# Fitting a nanobody to a leucine-rich surface of protein deglycase

A surface that mixes greasy and polar groups poses a chemical dilemma. Covering hydrocarbon is favorable, but burying a charge or a backbone amide has a cost unless something replaces the water it loses. This site on protein deglycase posed that problem, with leucines and isoleucines from strands and a helix lying among loops that carried lysine, threonine and aspartate.

The target sequence, possibly one domain of the protein, was: MAAKRALVILAKGAEEIETVVPTDLLRRAGITVTVAGLTCKGPVTCSRDVVICPDCSLEDAAKQGPYDVIVLPGGNLGAQNLAEVPQLC

The starting binder, a 119-residue nanobody, was: QVQLAETGGGLVQPGGARTLSCAASESIASMLLIGWYRQAPGKPRELVAEIYIDGAIKYGDSLKGRFTISRDNAANTVNLQMNNLAPEDTALYYCNALGIEGLRLEFYWGQGTQVTVSS

Predicted structure:
């Protein structure tokens, strides 16, 4: 069986359970899981103030694809209110 | 397959202003990031500005605060306001996006729009 690869996209305000549980279960199943920070590779504060350190940035993860599954934790990818302020990692 | 189309290029006098627009064939609200790169003759392509899906914005280092990126979800466009243009801003400006297509992350590029600042 060819090795399977998963991507978990992690943005500020993400649901911790929806980030950590799929990562844990997929890794227990022998799947290579990359947790990628949406904007950068630095620590991400999630919806309940748990801080999670991604494995890399999303842009880095995109260069390392393709993936067999992509997980989109809730709380961050449906936001439509924009802060048009420059942001650095 | 997302299509990106740039408009607004052309000839501009030094000190002038111009707005570039990028129209997308699919919703820009679903793009993980969307923005602008530029390439002057003989130089590598460089980031101008990009907006992430959560609203975070990143600008290229060389812009000196003269450029502003914005997203218009109703028009489904991403716009680049360029002020105080100088000859060094002469370049082919590309719209760029990163989206999810099936189980893959895909980068999309427009054909580019030329901005020429005449001295």
């Amino acid at each position: 069986m060819a090795a399977k690869r998963a991507l978990v996209i992690l943005a500020k305000g993400a649901e911790e359970i929806e980030t950590v549980v799929p990562t844990d279960l997929l890794r227990r199943a022998g799947i290579t899981v990359t947790v990628a920070g949406l904007t950068c590779k630095g620590p991400v504060t999630c919806s309940r103030d748990v801080v999670i350190c991604p494995d890399c940035s999303l842009e880095d993860a995109a260069k390392q694809g393709p993936y067999d599954v992509i997980v989109l934790p809730g709380g961050n990818l449906g936001a439509q209110n924009l802060a048009e302020v420059p942001q650095l990692c | 397959q997302v299509q990106l189309a740039e408009t607004g290029g052309g000839l501009v006098q030094p000190g002038g202003a111009r707005t570039l627009s990028c129209a997308a064939s699919e919703s820009i609200a679903s793009m993980l990031l969307i923005g602008w790169y530029r390439q002057a003759p003989g130089k590598p392509r460089e980031l101008v500005a990009e907006i992430y899906i959560d609203g975070a914005i990143k600008y290229g280092d060389s812009l000196k605060g003269r450029f502003t990126i914005s997203r218009d979800n109703a028009a489904n466009t991403v716009n680049l306001q360029m002020n105080n243009l100088a000859p060094e801003d002469t370049a082919l400006y590309y719209c760029n996006a990163l989206g999810i297509e099936g189980l893959r992350l895909e980068f999309y590029w427009g054909q580019g729009t030329q901005v020429t600042v005449s001295s």

All structures and effects on binding described here came from computation, not experiment. Each variant was made from the running best and compared with it. Mutations always refer to the nanobody, numbered sequentially along its chain rather than by an antibody scheme.

## Tyr52 in CDR2

The p.Tyr52Asn variant was predicted to bind far more weakly. Tyr52 had rested against the target's Leu38 and Thr39 and hydrogen-bonded to its Glu59. Asparagine is polar but lacks the ring's surface and reach, a plausible handicap, although the variant could not be placed reliably.

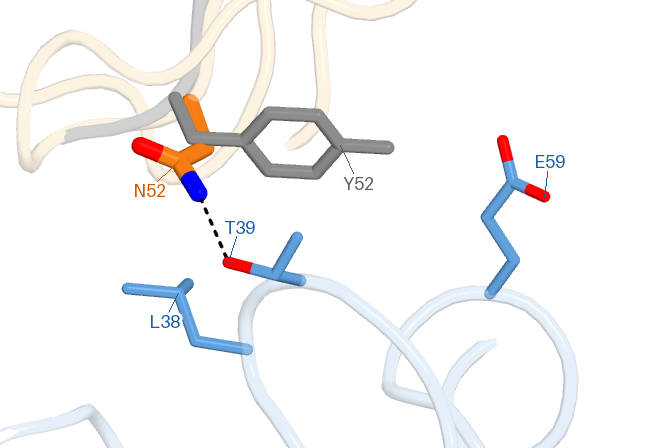
Position 52 in p.Tyr52Asn, with the old side chain gray, the new one orange, and target Leu38, Thr39 and Glu59 blue. Here and below, any dashes link polar atoms that lie close in one sampled model; the description keeps to bonds found in a majority of the models.

A large drop in predicted affinity also followed p.Tyr52His. The binding geometry was again uncertain, but a smaller, more polar ring was apparently no substitute for tyrosine.

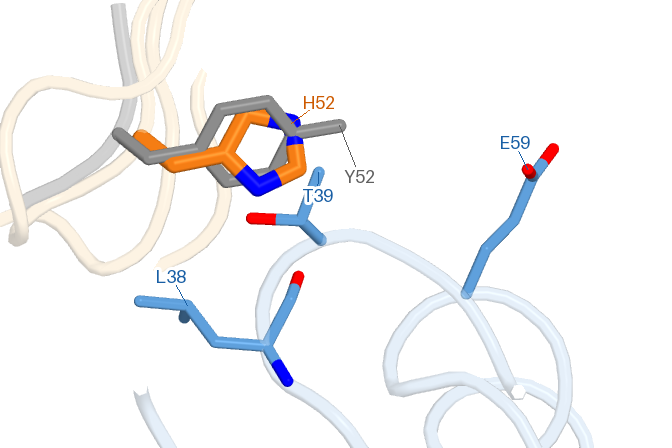
The p.Tyr52His mutation beside target Leu38, Thr39 and Glu59.

## CDR3 and CDR1

With p.Leu103Ile, predicted binding was essentially unchanged. Both isomers lay against the target's Asp68 in CDR3's part of the interface, and a charged loop residue probably offered little reason to favor either hydrocarbon.

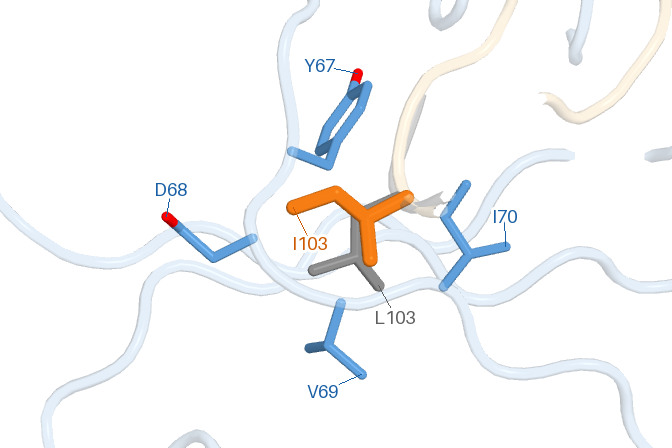
The p.Leu103Ile mutation near target Tyr67, Asp68, Val69 and Ile70.

Next door, p.Gly102Asn was also expected to leave affinity about the same. Neither residue touched the target consistently. The binder's Ile100 lost contact with target Leu72, and its Leu105 with target Ile70, at no evident cost.

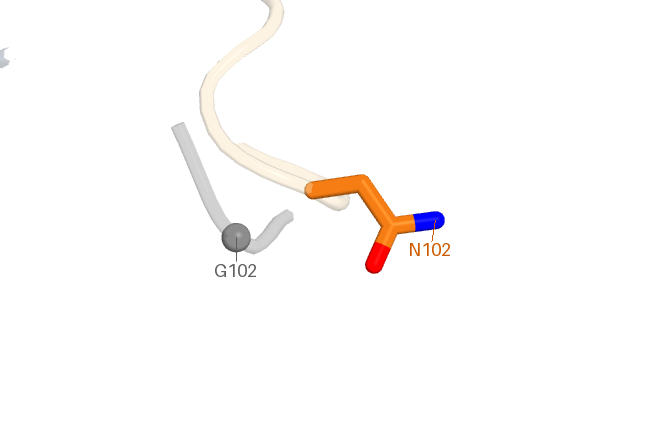
The p.Gly102Asn mutation, with no target residue close enough to draw.

In CDR1, p.Leu33Ile gave a poorer predicted binder. Leu33 had leaned on the target's Glu59. Isoleucine branches nearer the backbone and may have fitted less well, but no dependable complex emerged to show how.

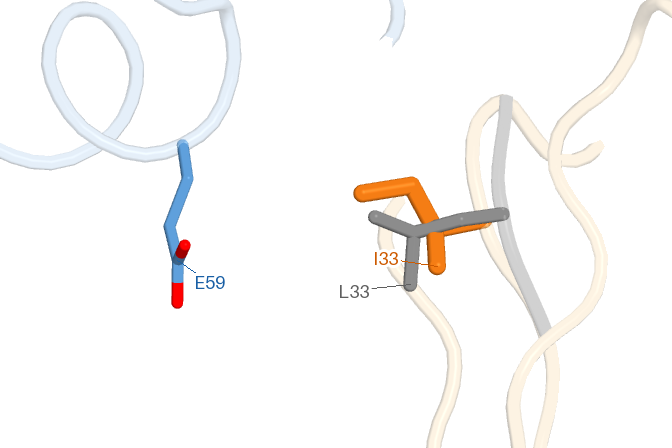
The p.Leu33Ile mutation beside target Glu59.

Back in CDR3, p.Leu103Tyr made no appreciable difference to predicted binding. Where leucine had met the target's Asp68, the ring only grazed the stretch from Tyr67 to Ile70, so its extra surface seemed to go unused.

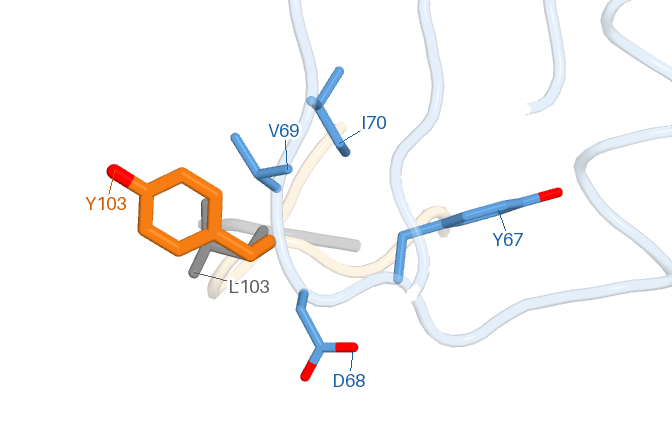
The p.Leu103Tyr mutation alongside target residues Tyr67 through Ile70.

The p.Leu105Lys mutation was expected to reduce affinity sharply. Leu105 had nestled among the target's Leu7, Ala62 and Ile70. The variant found no convincing placement, consistent with the cost of bringing a charge into a hydrocarbon patch.

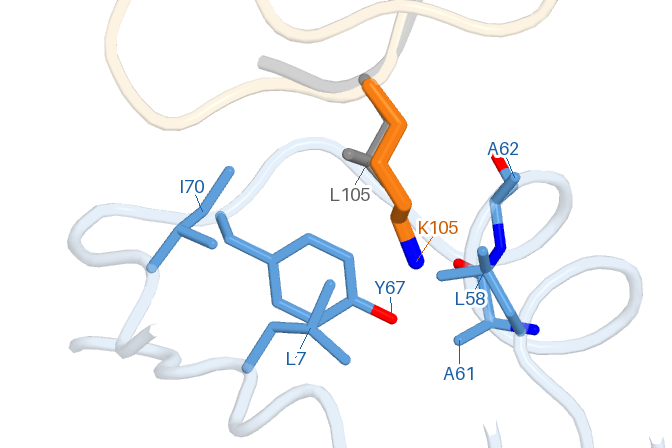
The p.Leu105Lys variant laid onto the earlier pose, near target Leu7, Leu58, Ala62 and Ile70.

The p.Phe107Tyr variant was predicted to bind more tightly and became the running best. Either ring touched the target's helical Ala62, and the added hydroxyl had no identified partner. A backbone hydrogen bond appeared between binder Ile53 and target Gln80, but the local contacts did not explain the gain.

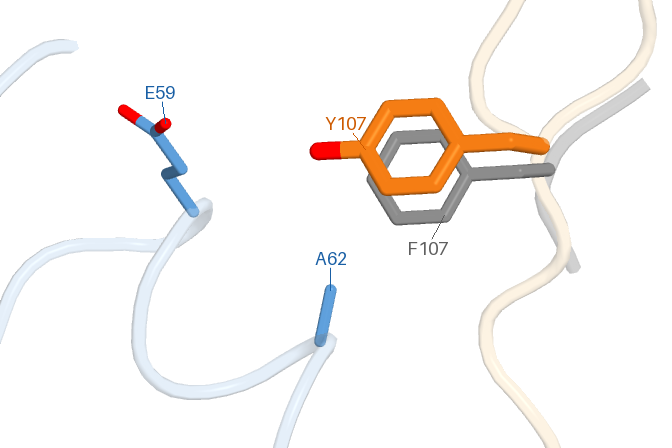
The p.Phe107Tyr mutation near target Glu59 and Ala62.

## Around the target's Leu38 and Asp68

Together, p.Leu32Phe/p.Ile53Tyr made a poorer predicted binder. Phe32 kept leucine's contacts with the target's Ile9 and Leu58 and added Leu38 and Leu72. Tyr53 stayed on target Leu38 but lost the hydrogen bond to Gln80. The added bulk may have been hard to accommodate, though neither mutation could be blamed alone.

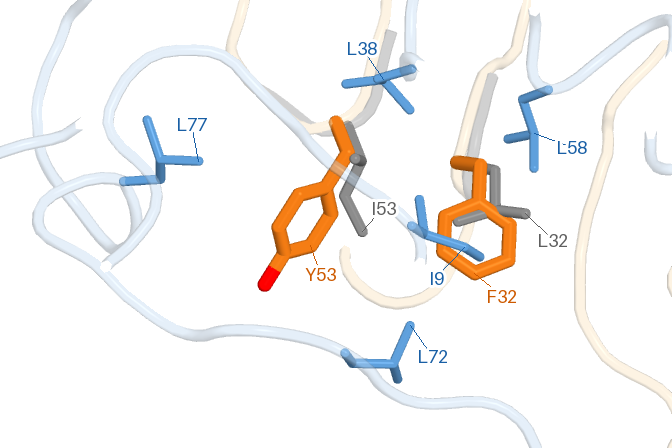
The p.Leu32Phe/p.Ile53Tyr pair among target Ile9, Leu38, Leu58, Leu72 and Leu77.

The p.Leu103Asn mutation was expected to enhance affinity, and it joined Tyr107 in the running best. Leu103 had by then formed a backbone-to-backbone hydrogen bond with the target's Tyr67. Asn103 also bonded to that backbone and still touched target Asp68. A small amide plausibly suited this polar edge better than leucine, isoleucine or tyrosine. Elsewhere, binder Leu32 gained target Leu38 and Leu72, while binder Ile53 and Arg104 lost their links to target Gln80 and Pro66, respectively.

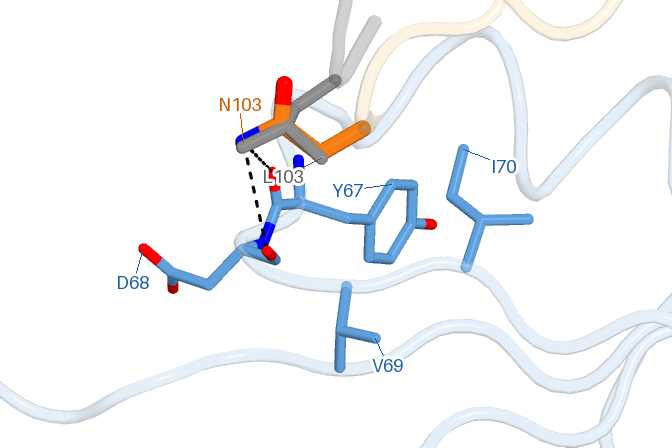
The p.Leu103Asn mutation beside target Tyr67, Asp68, Val69 and Ile70.

On this background, p.Tyr52Ser was predicted to bind more weakly. Serine kept the target's Leu38 but lost Thr39, and binder Leu32 slipped off target Leu38 and Leu72. Tyr52 had already ceased bonding to target Glu59, suggesting that its ring mattered in its own right.

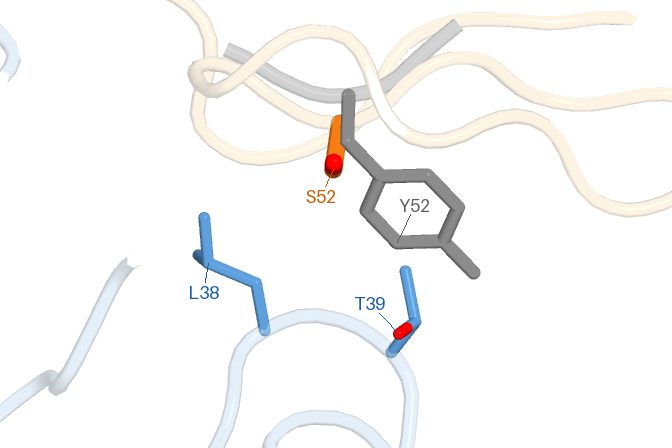
The p.Tyr52Ser mutation next to target Leu38 and Thr39.

## The CDR2 turn and the hydrophobic patch

The p.Gly55Asp/p.Ala56Thr variant was a better predicted binder and took over as the running best. Gly55 had only skimmed the target's Glu84 and Val85, and Ala56 its Thr39 and Val85. Asp55 now settled against target Gly78 and Thr56 against target Thr39. Firmer seating of the turn may have outweighed the loss of a backbone hydrogen bond between binder Ile57 and target Gln87, but the credit belonged to the pair.

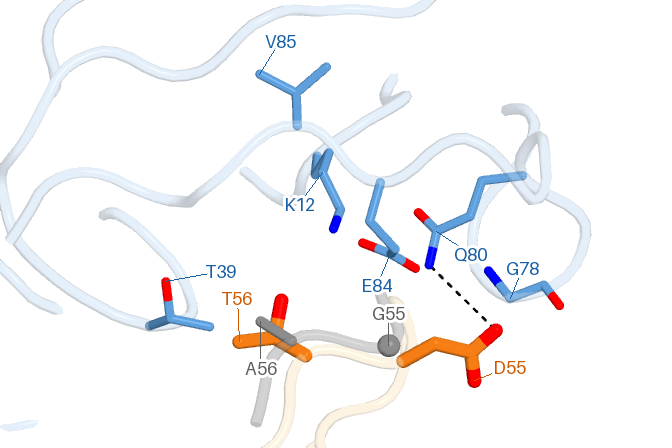
The p.Gly55Asp/p.Ala56Thr pair with target Lys12, Thr39, Gly78, Gln80, Glu84 and Val85.

Tried alone, p.Leu32Phe was predicted to bind much more weakly. The ring added the target's Leu58 to leucine's contacts with Ile9, Leu38 and Leu72. However, binder Asp54 lost its hydrogen bond to the backbone of target Lys12, and binder Asp55 and Asn103 left target Gly78 and Asp68. Binder Tyr52 regained its bond to target Glu59, but binder Glu50 also approached that like charge. The larger side chain seemed to gain local contact at its neighbors' expense.

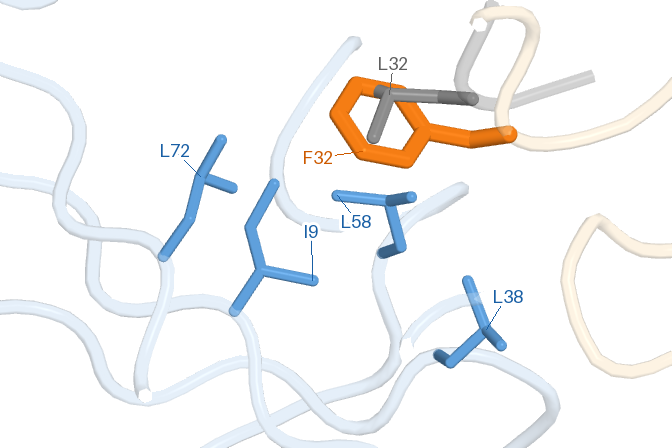
The p.Leu32Phe mutation among target Ile9, Leu38, Leu58 and Leu72.

For p.Leu105Tyr, the expected loss of affinity was large, and no trustworthy arrangement was found. Taken with the lysine result, this suggested that the target's Leu7, Ala62 and Ile70 favored a compact side chain without a polar tip.

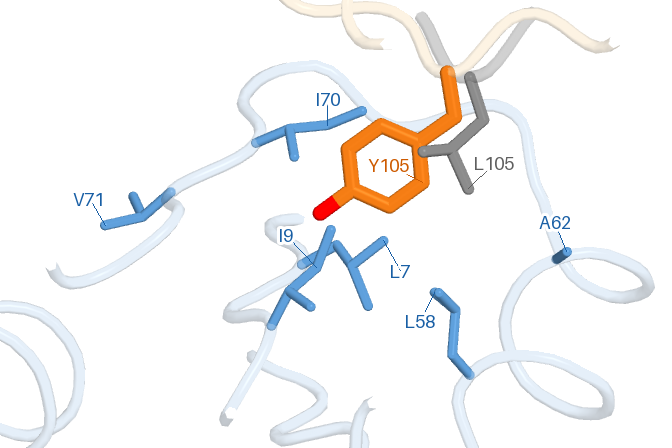
The p.Leu105Tyr variant laid onto the earlier pose, near target Leu7, Ile9, Leu58, Ala62 and Ile70.

The combination p.Leu32Ile/p.Asp55Phe was expected to reduce affinity. Ile32 merely brushed the target's Ile9, Leu38 and Leu58, while Phe55 met target Gln80 instead of Gly78. Binder Lys58 also lost a hydrogen bond to the backbone of target Thr39, and binder Leu105 lost target Leu7. Either substitution could have loosened the fit.

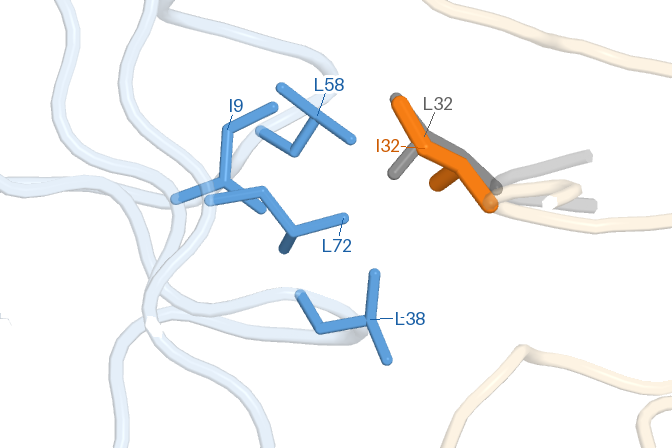
The p.Leu32Ile mutation with target Ile9, Leu38, Leu58 and Leu72.

## The target's loop backbones

A far poorer predicted binder came from p.Tyr52His/p.Asn103Leu. His52 retained the target's Leu38 and Thr39 and even hydrogen-bonded to the Leu38 backbone. Leu103 still touched target Asp68 but lacked the hydrogen bond that Asn103 had by then formed with that residue's backbone. Both changes ran against earlier single-mutation results, so both may have contributed.

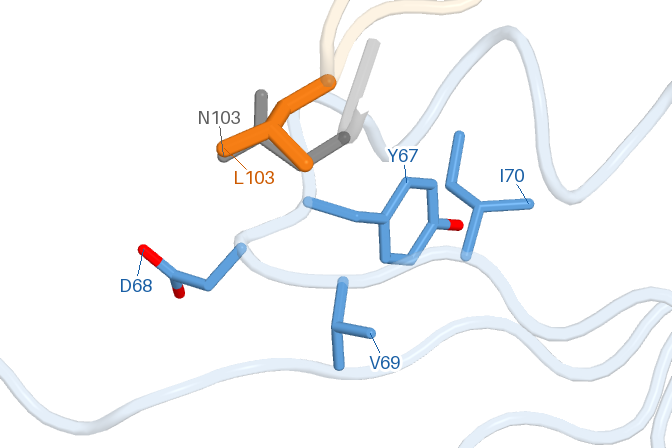
The p.Asn103Leu mutation along target residues Tyr67 through Ile70.

The p.Asp55Gly/p.Thr56Glu variant was predicted to bind far more weakly. Gly55 gave up the target's Gly78 and scarcely reached Gln80, while Glu56 stayed on target Thr39 and added a hydrogen bond to it. The nanobody shifted, with its Leu32 leaving target Leu38 and Leu72, its Asp54 losing the bond to target Lys12, and its Glu50 nearing target Glu59. The new bond apparently could not compensate.

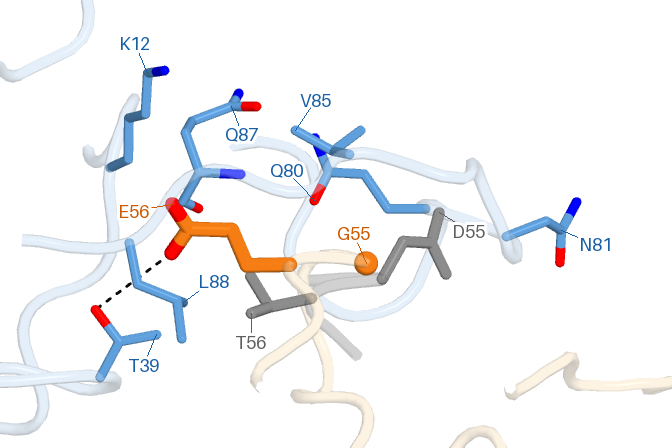
The p.Asp55Gly/p.Thr56Glu pair near target Lys12, Thr39 and Gln80.

With p.Asp54Trp, predicted affinity fell steeply. Aspartate had fitted against the target's Ala11, Lys12 and Leu38 while hydrogen-bonding to the Lys12 backbone. Tryptophan touched target Ala11, Leu72 and Leu77 instead, and the nanobody moved, pulling its Leu32 and Ile53 off target Leu38. A bulky ring was probably a poor exchange for a small polar anchor.

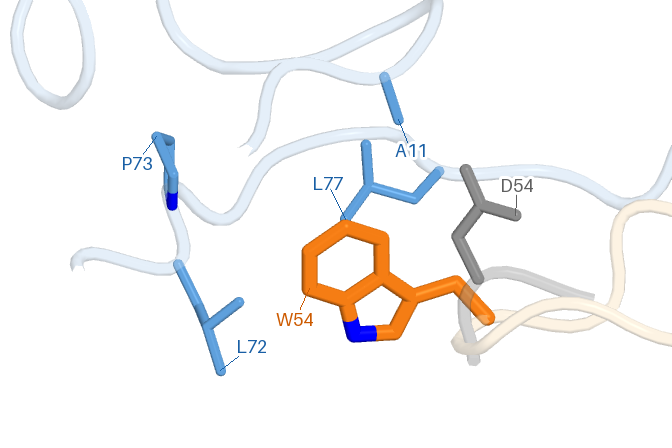
The p.Asp54Trp mutation, with the old binder laid onto the new pose, near target Ala11, Leu72, Pro73 and Leu77.

## What the target wants

The best design overall carried p.Gly55Asp/p.Ala56Thr/p.Leu103Asn/p.Phe107Tyr. It had a confidently modelled interface and was predicted to bind far more tightly than the starting nanobody.

Its sequence was: QVQLAETGGGLVQPGGARTLSCAASESIASMLLIGWYRQAPGKPRELVAEIYIDDTIKYGDSLKGRFTISRDNAANTVNLQMNNLAPEDTALYYCNALGIEGNRLEYYWGQGTQVTVSS

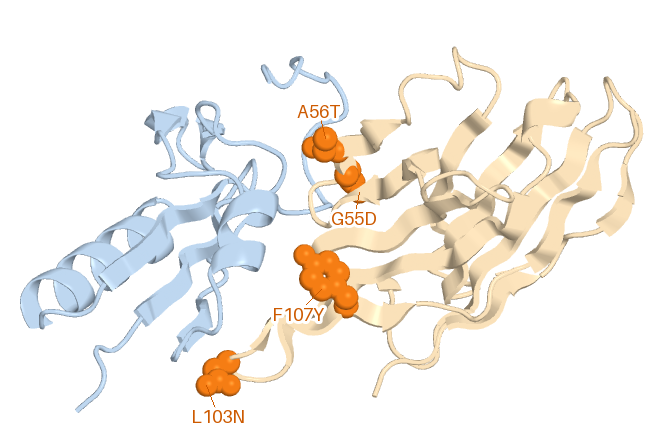
The final complex, with the target pale blue, the binder pale orange and the side chains that differ from the start as orange spheres.

At the hydrophobic center, the predictions favored binder Leu32 against target Ile9, Leu38 and Leu72, and binder Leu105 against target Leu7, Ala62 and Ile70. Binder Ile100, never mutated, covered target Ile70 and Leu72, while binder Tyr52 supplied a broad ring over target Leu38 and Thr39.

Around the edge, they favored small polar side chains: binder Asp54 and Asn103 bonding to the backbones of target Lys12 and Asp68, and the binder's Asp55 and Thr56 pair seated on target Gly78 and Thr39. They also preferred leucine to isoleucine at binder position 33 and tyrosine to phenylalanine at 107, for less clear reasons.

The predictions argued against large rings at binder positions 32, 54 and 105, a charge at 105, and smaller replacements for Tyr52. An extra contact was not worth having when the rest of the modelled interface loosened around it.